Mutations in an antibody Fv against a LuxR family regulator

The target was a LuxR family transcriptional regulator from an Isorropodon fossajaponicum symbiont, possibly a single domain of it: MLFCVLLQSILFWHEIVINSRYTQDLQQDLQQANKDKKTYSKQIKIFKNELFKVLEIQFKEWSLSKSEQEVALLLLLKGLSLEEISQIRGTKEKTIRQQQASTIYQKSNLKGRHELSAYFAVKSLF

The starting Fv, numbered sequentially along each chain, was: VH: QVQLQQSAAELARPGASVKMSCKASGYDFTRSQMHWIKQRPGQGLEWIGYILPLIDLTEYNQKFRDKTTLTADKSSSTAYMQLSSLTSEDSAVYYCARLHGYPSGLDYWGQGTLVTVSA VL: QAVVTQESALTTSPGETVTLTCRSSTGPVTEKNYPNWVQEKPDHLFTGLIGGTSDRFPGVPARFSGSLIGDKAALTITGAQTEDEAIYFCALVYDVDPVFGGGTKLTVL

Here is the predicted structure of the unmutated complex.
Amino acid sequence: MLFCVLLQSILFWHEIVINSRYTQDLQQDLQQANKDKKTYSKQIKIFKNELFKVLEIQFKEWSLSKSEQEVALLLLLKGLSLEEISQIRGTKEKTIRQQQASTIYQKSNLKGRHELSAYFAVKSLF
Amino acid sequence: QVQLQQSAAELARPGASVKMSCKASGYDFTRSQMHWIKQRPGQGLEWIGYILPLIDLTEYNQKFRDKTTLTADKSSSTAYMQLSSLTSEDSAVYYCARLHGYPSGLDYWGQGTLVTVSA
Amino acid sequence: QAVVTQESALTTSPGETVTLTCRSSTGPVTEKNYPNWVQEKPDHLFTGLIGGTSDRFPGVPARFSGSLIGDKAALTITGAQTEDEAIYFCALVYDVDPVFGGGTKLTVL
């Protein structure tokens, strides 16, 4: 009962993440189909904004700073190395790994990047 | 050669909107933050916000959140800034600037877009 | 509401060493503020000089150096040249938000 609001946010995030994968597939089909890109691009942007809002709620509940929230979001993206996250943020990879990522895992009570990804992936099945 | 080419000066009336562009070349546009900065005569520089085109992530200075919309088009390597509900306070030169990954800082700047708001 | 403060103007001569400073209203400047320095030359020509406290961007002359001195970030020009006459801004990042100083007008006589 104490976490009903948190659980509702997580469940909503699952729906958003599922829709995010649907959106990626749709975007690829759009680029191949090449006819109604502007309509789907608008829908994809709306969906991305809703996803970021849901993630922001959870990150705020973990008391992440804005920089920690950005790092957490980038850690969730497949294929980004810590070096690539370092380049995107303009911070040293050591700082990403040893300070910012470690703090995120402490504040979320998760053990690492795998658990962070699994936390949202389990909630987002499909 | 990194280059940021901004769109031409804008003359607008109060209450209107303007949308300016910043075309990037010579680097990986999608994985670099693009920052926007306002300069009014005699008032120095104000940071407006940034966009990370890779995921369309935006961050705004709270002062500009209701004034400004940042977007990007990855296929043309172009960032956009729209200013809404223009007032005389919005008359300024607006710059785009790239965040350098390491060392961290704004290394390349566009030439600026002058916005003049007059009745 | 951090305020970043710079000297309003400094004058130097060719060949001299001059140091510009950048102070934060919130406390000592550290590397976590990612101090960076930008040069504005006439007609709104902006170029980044220093990032990450002390590292020159590619192509920036070696006479420009960045450091932390006491509680401030500093830009030092060793052997100033007449073409260094410009306005110099520092920026300090607070979490993700850069805040610019008021700029220092450097005159080289």

Nothing was measured in a lab, and every structure and outcome here came from a computer prediction.

1. We begin with heavy D107A, in CDR-H3, where Asp107 had no lasting contact with the target. The mutation was predicted to be neutral. Ala107 made no contact either, so this charge probably mattered little to the interface. The starting design remained the parent sequence.

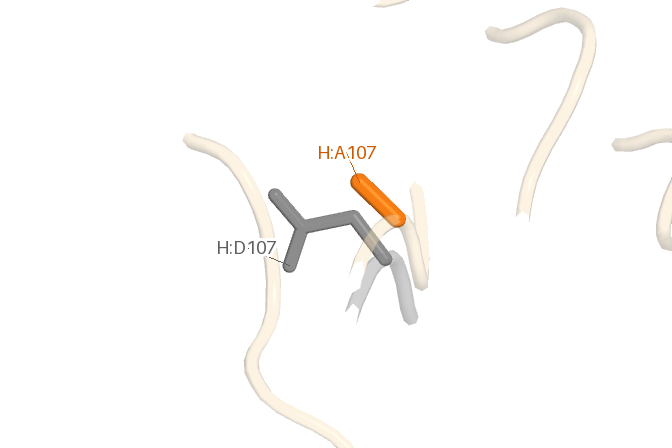
Heavy D107A, with no target residue near enough to draw; close-ups show old side chains in gray, new ones in orange and target residues in blue. Each close-up shows one of several predicted models, with close polar atoms joined by dashes; a bond that most other predictions lack is treated as absent in the text.

2. This mutant combined heavy Q33Y, T58A and L99I. Gln33, in CDR-H1, only grazed target Glu70, Ile88 and Arg89. Thr58, in CDR-H2, had no steady contact, and Leu99, in CDR-H3, brushed target Ile88, Arg89 and Gly90. Predicted affinity was higher, and the mutant became the parent sequence. Tyr33 hydrogen-bonded to Glu70 and Arg89 and rested against Ile88. Ala58 and Ile99 had no stable contacts, and heavy Ser104 lost its hydrogen bond to the Gly90 backbone. Tyrosine plausibly suited this mixed polar and greasy patch, but this mutant alone could not apportion the credit.

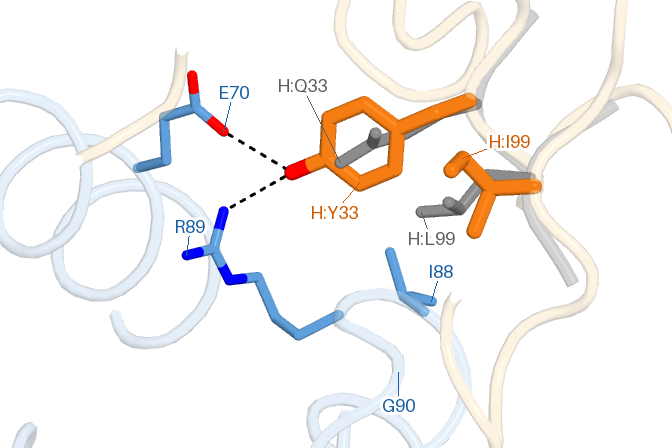
Heavy Q33Y and L99I, with target Glu70, Ile88, Arg89 and Gly90.

3. Next came heavy Y50R, in CDR-H2. Tyr50 lay against target Glu70 and hydrogen-bonded to it. By the model, the mutant was far less likely to bind, and it was dropped. Arg50 did form a salt bridge with Glu70, and neighboring residues picked up some packing. But heavy Leu57 came off Glu70, and heavy Glu59 lost its packing and salt bridge with target Lys66. The new charge pair apparently could not replace the ring and the contacts around it.

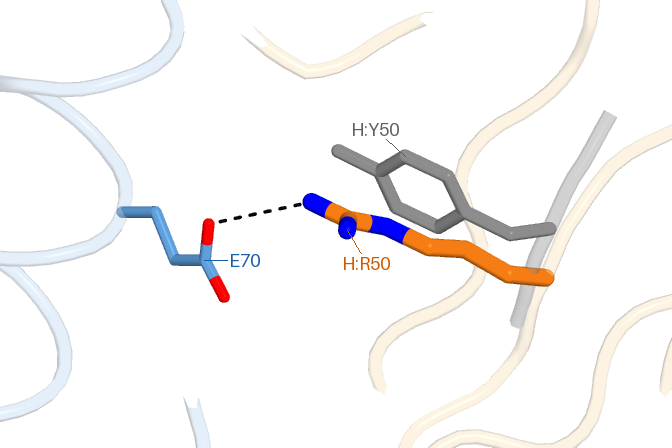
Heavy Y50R, with target Glu70.

4. Heavy L52A, L57F and S104T were made together. In CDR-H2, Leu52 packed against target Ile88, and Leu57 against Glu70 and Leu73. Ser104, in CDR-H3, sat on target Gly90. The combination was predicted to be strongly deleterious and was set aside. The model could not place the mutant reliably, so its contacts were unknown. Alanine may have left a gap, or phenylalanine or threonine may have crowded the target, but no single mutation could be blamed.

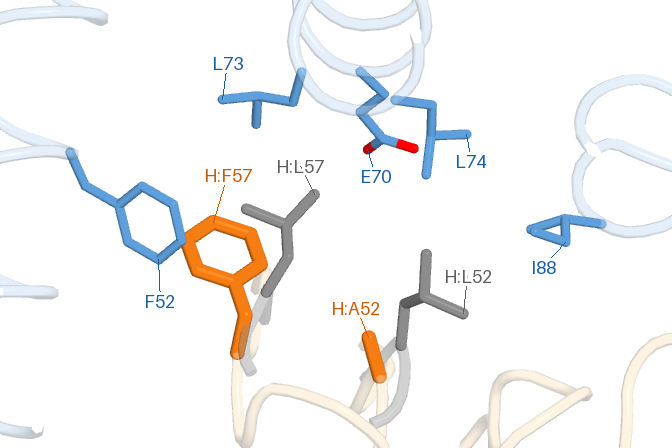
Heavy L57F and L52A laid onto the parent's pose, with target Phe52, Glu70, Leu73, Leu74 and Ile88.

5. Now to the light chain, and K32G in CDR-L1. Lys32 made only glancing contact with target Gln99. The mutation was predicted to improve binding and joined the parent sequence. Gly32 had no regular contact, but heavy Gly101 gained a backbone-to-backbone hydrogen bond with target Gln87. The effect was probably indirect, perhaps from removing a positive charge near a lysine-rich target or letting the loops settle differently.

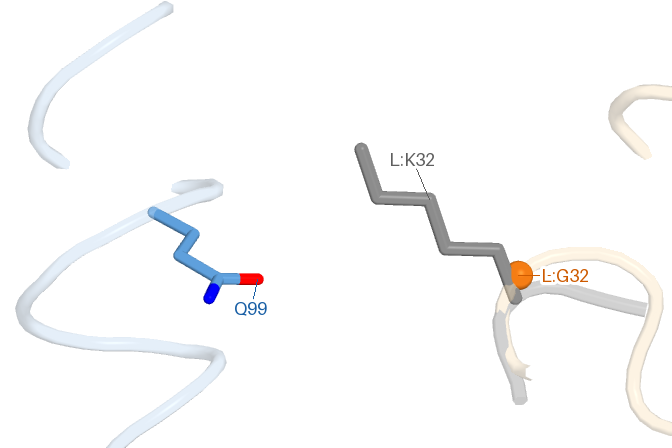
Light K32G, with target Gln99.

6. Light D95V changed CDR-L3. Asp95 nestled against target Ser65 and Lys66 and hydrogen-bonded to the backbone of Lys66 and Ser67. Predicted affinity was much lower, so Asp95 stayed. No trustworthy pose emerged with valine. Lys66 and Ser67 lay at the start of a helix, where exposed backbone NH groups tend to welcome a carboxylate. Aspartate probably capped that helix, which a hydrocarbon side chain cannot do.

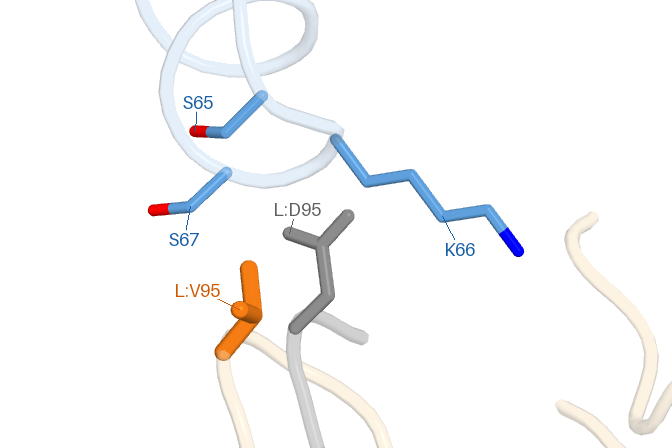
Light D95V, with target Ser65, Lys66 and Ser67.

7. Light D95W put a large aromatic side chain in place of the same aspartate, with its contacts to target Ser65, Lys66 and Ser67. This mutation was predicted to impair binding severely and was not kept. The model again found no convincing arrangement. Valine and tryptophan differ greatly in size, so the likeliest common cause was the loss of a hydrogen-bond acceptor.

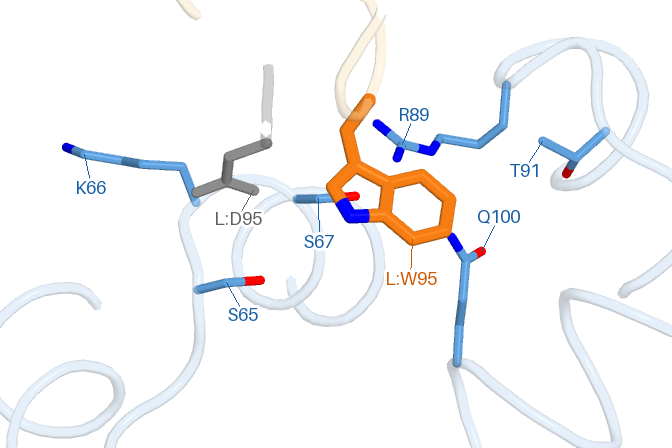
Light D95W laid onto the parent's pose, with target Ser65, Lys66, Ser67, Arg89, Thr91 and Gln100.

8. Back in CDR-H3, heavy P103Y replaced a proline that scarcely reached target Gly90. The model rated the mutant less likely to bind, and the parent sequence stood. Tyr103 reached Gly90 no better. Heavy Tyr102 left target Thr91 and Lys92 for a hydrogen bond and packing with Gln87. Heavy Gly101 lost its bond to Gln87, while heavy Ser104 gained one to the Gly90 backbone. This reshuffling suggested that proline had been holding the loop in shape.

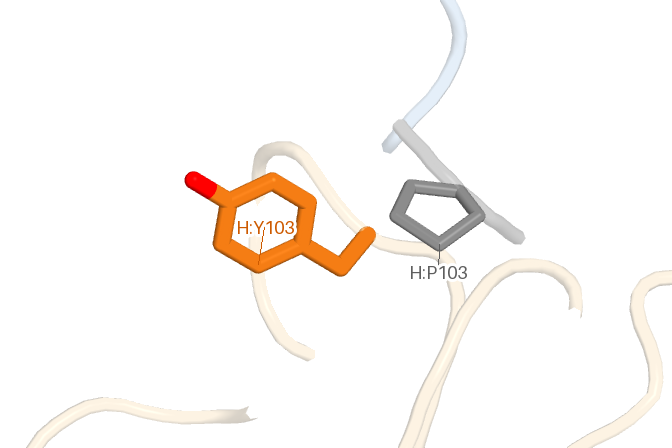
Heavy P103Y, with no target residue close enough to draw.

9. Heavy Y33Q restored the original glutamine, removing the tyrosine that bonded to target Glu70 and Arg89 and leaned on Ile88. The reversion was predicted to be highly deleterious, and Tyr33 was retained. The mutant had no dependable pose. Glutamine can form hydrogen bonds too, but probably lacked the reach and flat surface needed here. Position 33 was now isolated, which supported Tyr33 as a major contributor in mutant 2.

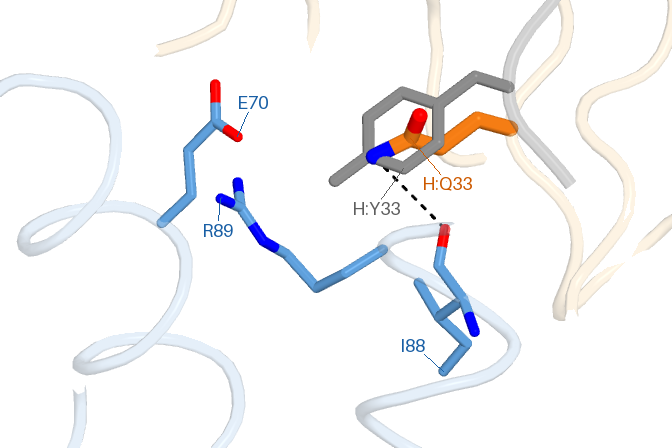
Heavy Y33Q, with target Glu70, Ile88 and Arg89.

10. Heavy S104Y enlarged a CDR-H3 residue that packed against target Gly90 and shared a backbone hydrogen bond with it. This mutation was predicted to be beneficial and was carried into the parent sequence. Tyr104 kept the packing without the bond, and heavy Gly101 lost its bond to target Gln87. In exchange, heavy Tyr102 spread onto Gln87 and Gly90, and heavy Tyr33 settled against target Arg89. Glycine leaves the backbone open for a ring to lie on, and the broader packing probably outweighed the lost bonds.

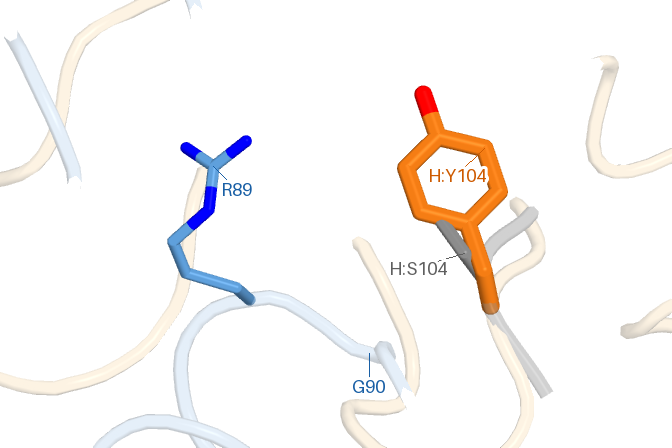
Heavy S104Y, with target Arg89 and Gly90.

11. Heavy Y33L exchanged the tyrosine, now packed against target Ile88 and Arg89 and bonded to Glu70 and Arg89, for an aliphatic residue. Predicted affinity fell, and the mutant was discarded. Leu33 only skimmed Glu70 and Ile88. Heavy Gly101 and light Asp95 gained hydrogen bonds, but heavy Arg31, Leu54 and Glu59 lost packing. Since neither leucine nor glutamine matched tyrosine, the site seemed to favor a ring and a polar tip together.

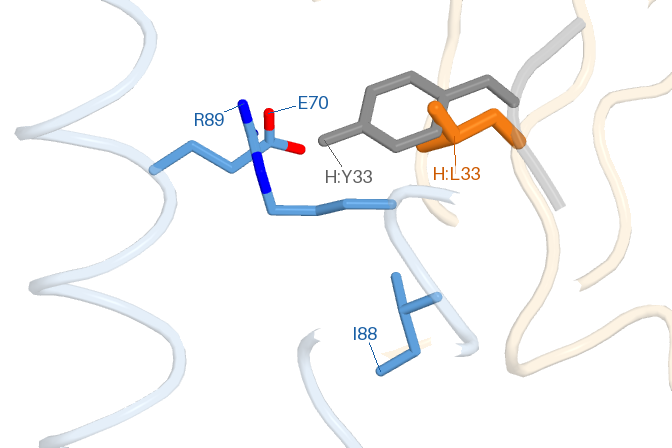
Heavy Y33L, with target Glu70, Ile88 and Arg89.

12. Light V96E added a charge to CDR-L3, where Val96 rested on target Lys66 and Ser67. The mutant was much less likely to bind, by the model, so valine stayed. Glu96 kept that packing, hydrogen-bonded to Ser67 and formed a salt bridge with target Arg89, while light Asp97 paired with Lys66. However, Glu96 also pressed against the like-charged target Glu70, and heavy Tyr33, Tyr102 and Tyr104 each lost packing. Repulsion and the disturbed rings probably cost more than the salt bridges returned.

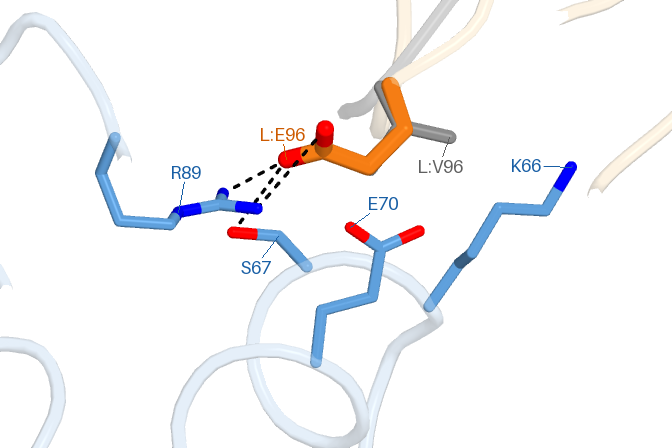
Light V96E, with target Lys66, Ser67, Glu70 and Arg89.

13. Heavy G101S gave a small side chain to a CDR-H3 glycine that lightly touched target Gln87 and Gly90. It was predicted to impair binding and was not adopted. Ser101 hydrogen-bonded to the Gln87 backbone, but heavy Tyr33 slipped off target Arg89 and heavy Leu54 off Leu77. Even a small side chain may have shifted how the Fv sat.

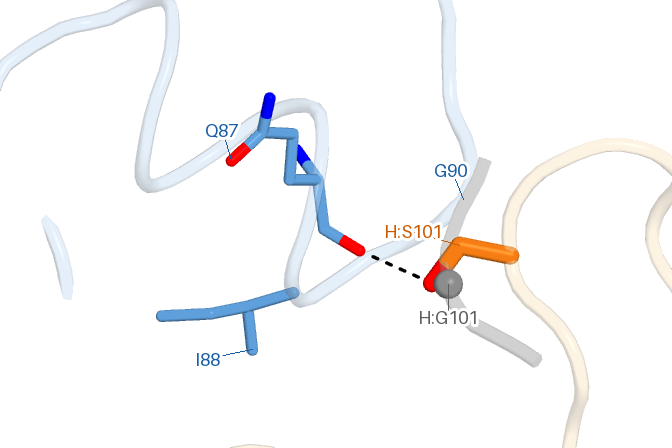
Heavy G101S, with target Gln87, Ile88 and Gly90.

14. Heavy G101Q placed a longer side chain on that same glycine beside target Gln87 and Gly90. Predicted affinity was lower, leaving the parent sequence unchanged. Gln101 bonded to the Gln87 backbone and packed against Gln87 and Gly90, so the contacts did not explain the decline. Taken with serine, the result hinted that the loop needed a backbone shape that glycine adopts most easily.

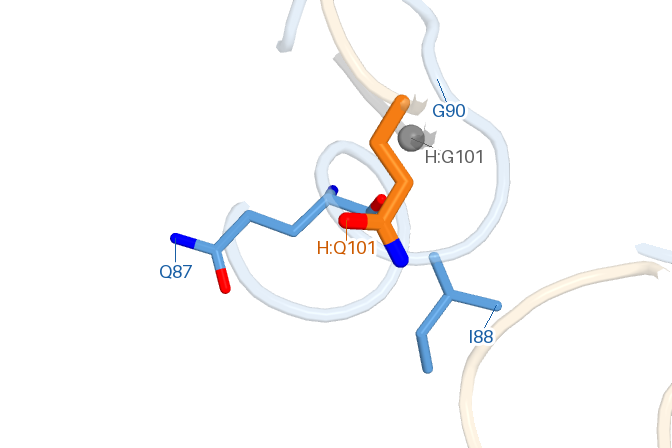
Heavy G101Q, with target Gln87, Ile88 and Gly90.

The best design overall was mutant 10, carrying heavy Q33Y, T58A, L99I and S104Y, and light K32G. It had a confidently modelled interface and was predicted to be far more likely to bind than the starting Fv.

Its sequence was: VH: QVQLQQSAAELARPGASVKMSCKASGYDFTRSYMHWIKQRPGQGLEWIGYILPLIDLAEYNQKFRDKTTLTADKSSSTAYMQLSSLTSEDSAVYYCARIHGYPYGLDYWGQGTLVTVSA VL: QAVVTQESALTTSPGETVTLTCRSSTGPVTEGNYPNWVQEKPDHLFTGLIGGTSDRFPGVPARFSGSLIGDKAALTITGAQTEDEAIYFCALVYDVDPVFGGGTKLTVL

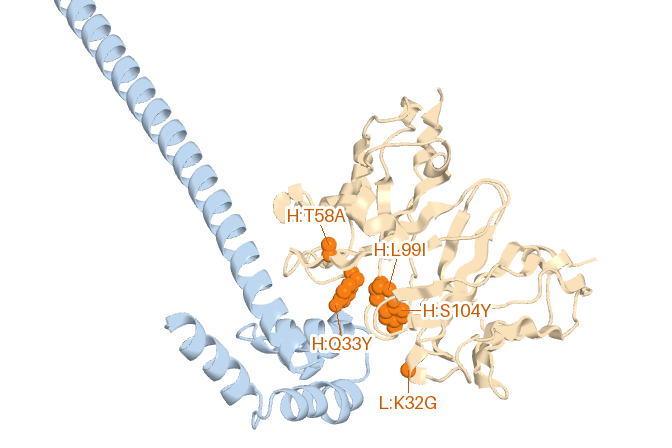
The final complex, with the target in pale blue, the Fv in pale orange and side chains that differ from the start as orange spheres.

So what did this target want? The predictions favored tyrosines at heavy 33 and 50 around target Glu70, with Tyr33 also reaching Ile88 and Arg89. They favored rings at heavy 102 and 104 over the target's Gly90 loop, apparently shaped by heavy Gly101 and Pro103. On the light side, they preferred Asp95 against the backbone of target Lys66 and Ser67, an uncharged Val96 beside it, and glycine over lysine at 32.

Aliphatic residues at heavy 52, 54, 55 and 57 covered target Leu73, Leu77 and Ile88. Heavy Arg31, Asp56 and Glu59 paired with target Glu84, Lys48 and Lys66, respectively. None of these was tested alone.

The predictions argued against hydrophobic replacements for light Asp95, an acid next to target Glu70, and side chains at heavy 101. They also disfavored trading ring packing for an extra salt bridge or hydrogen bond.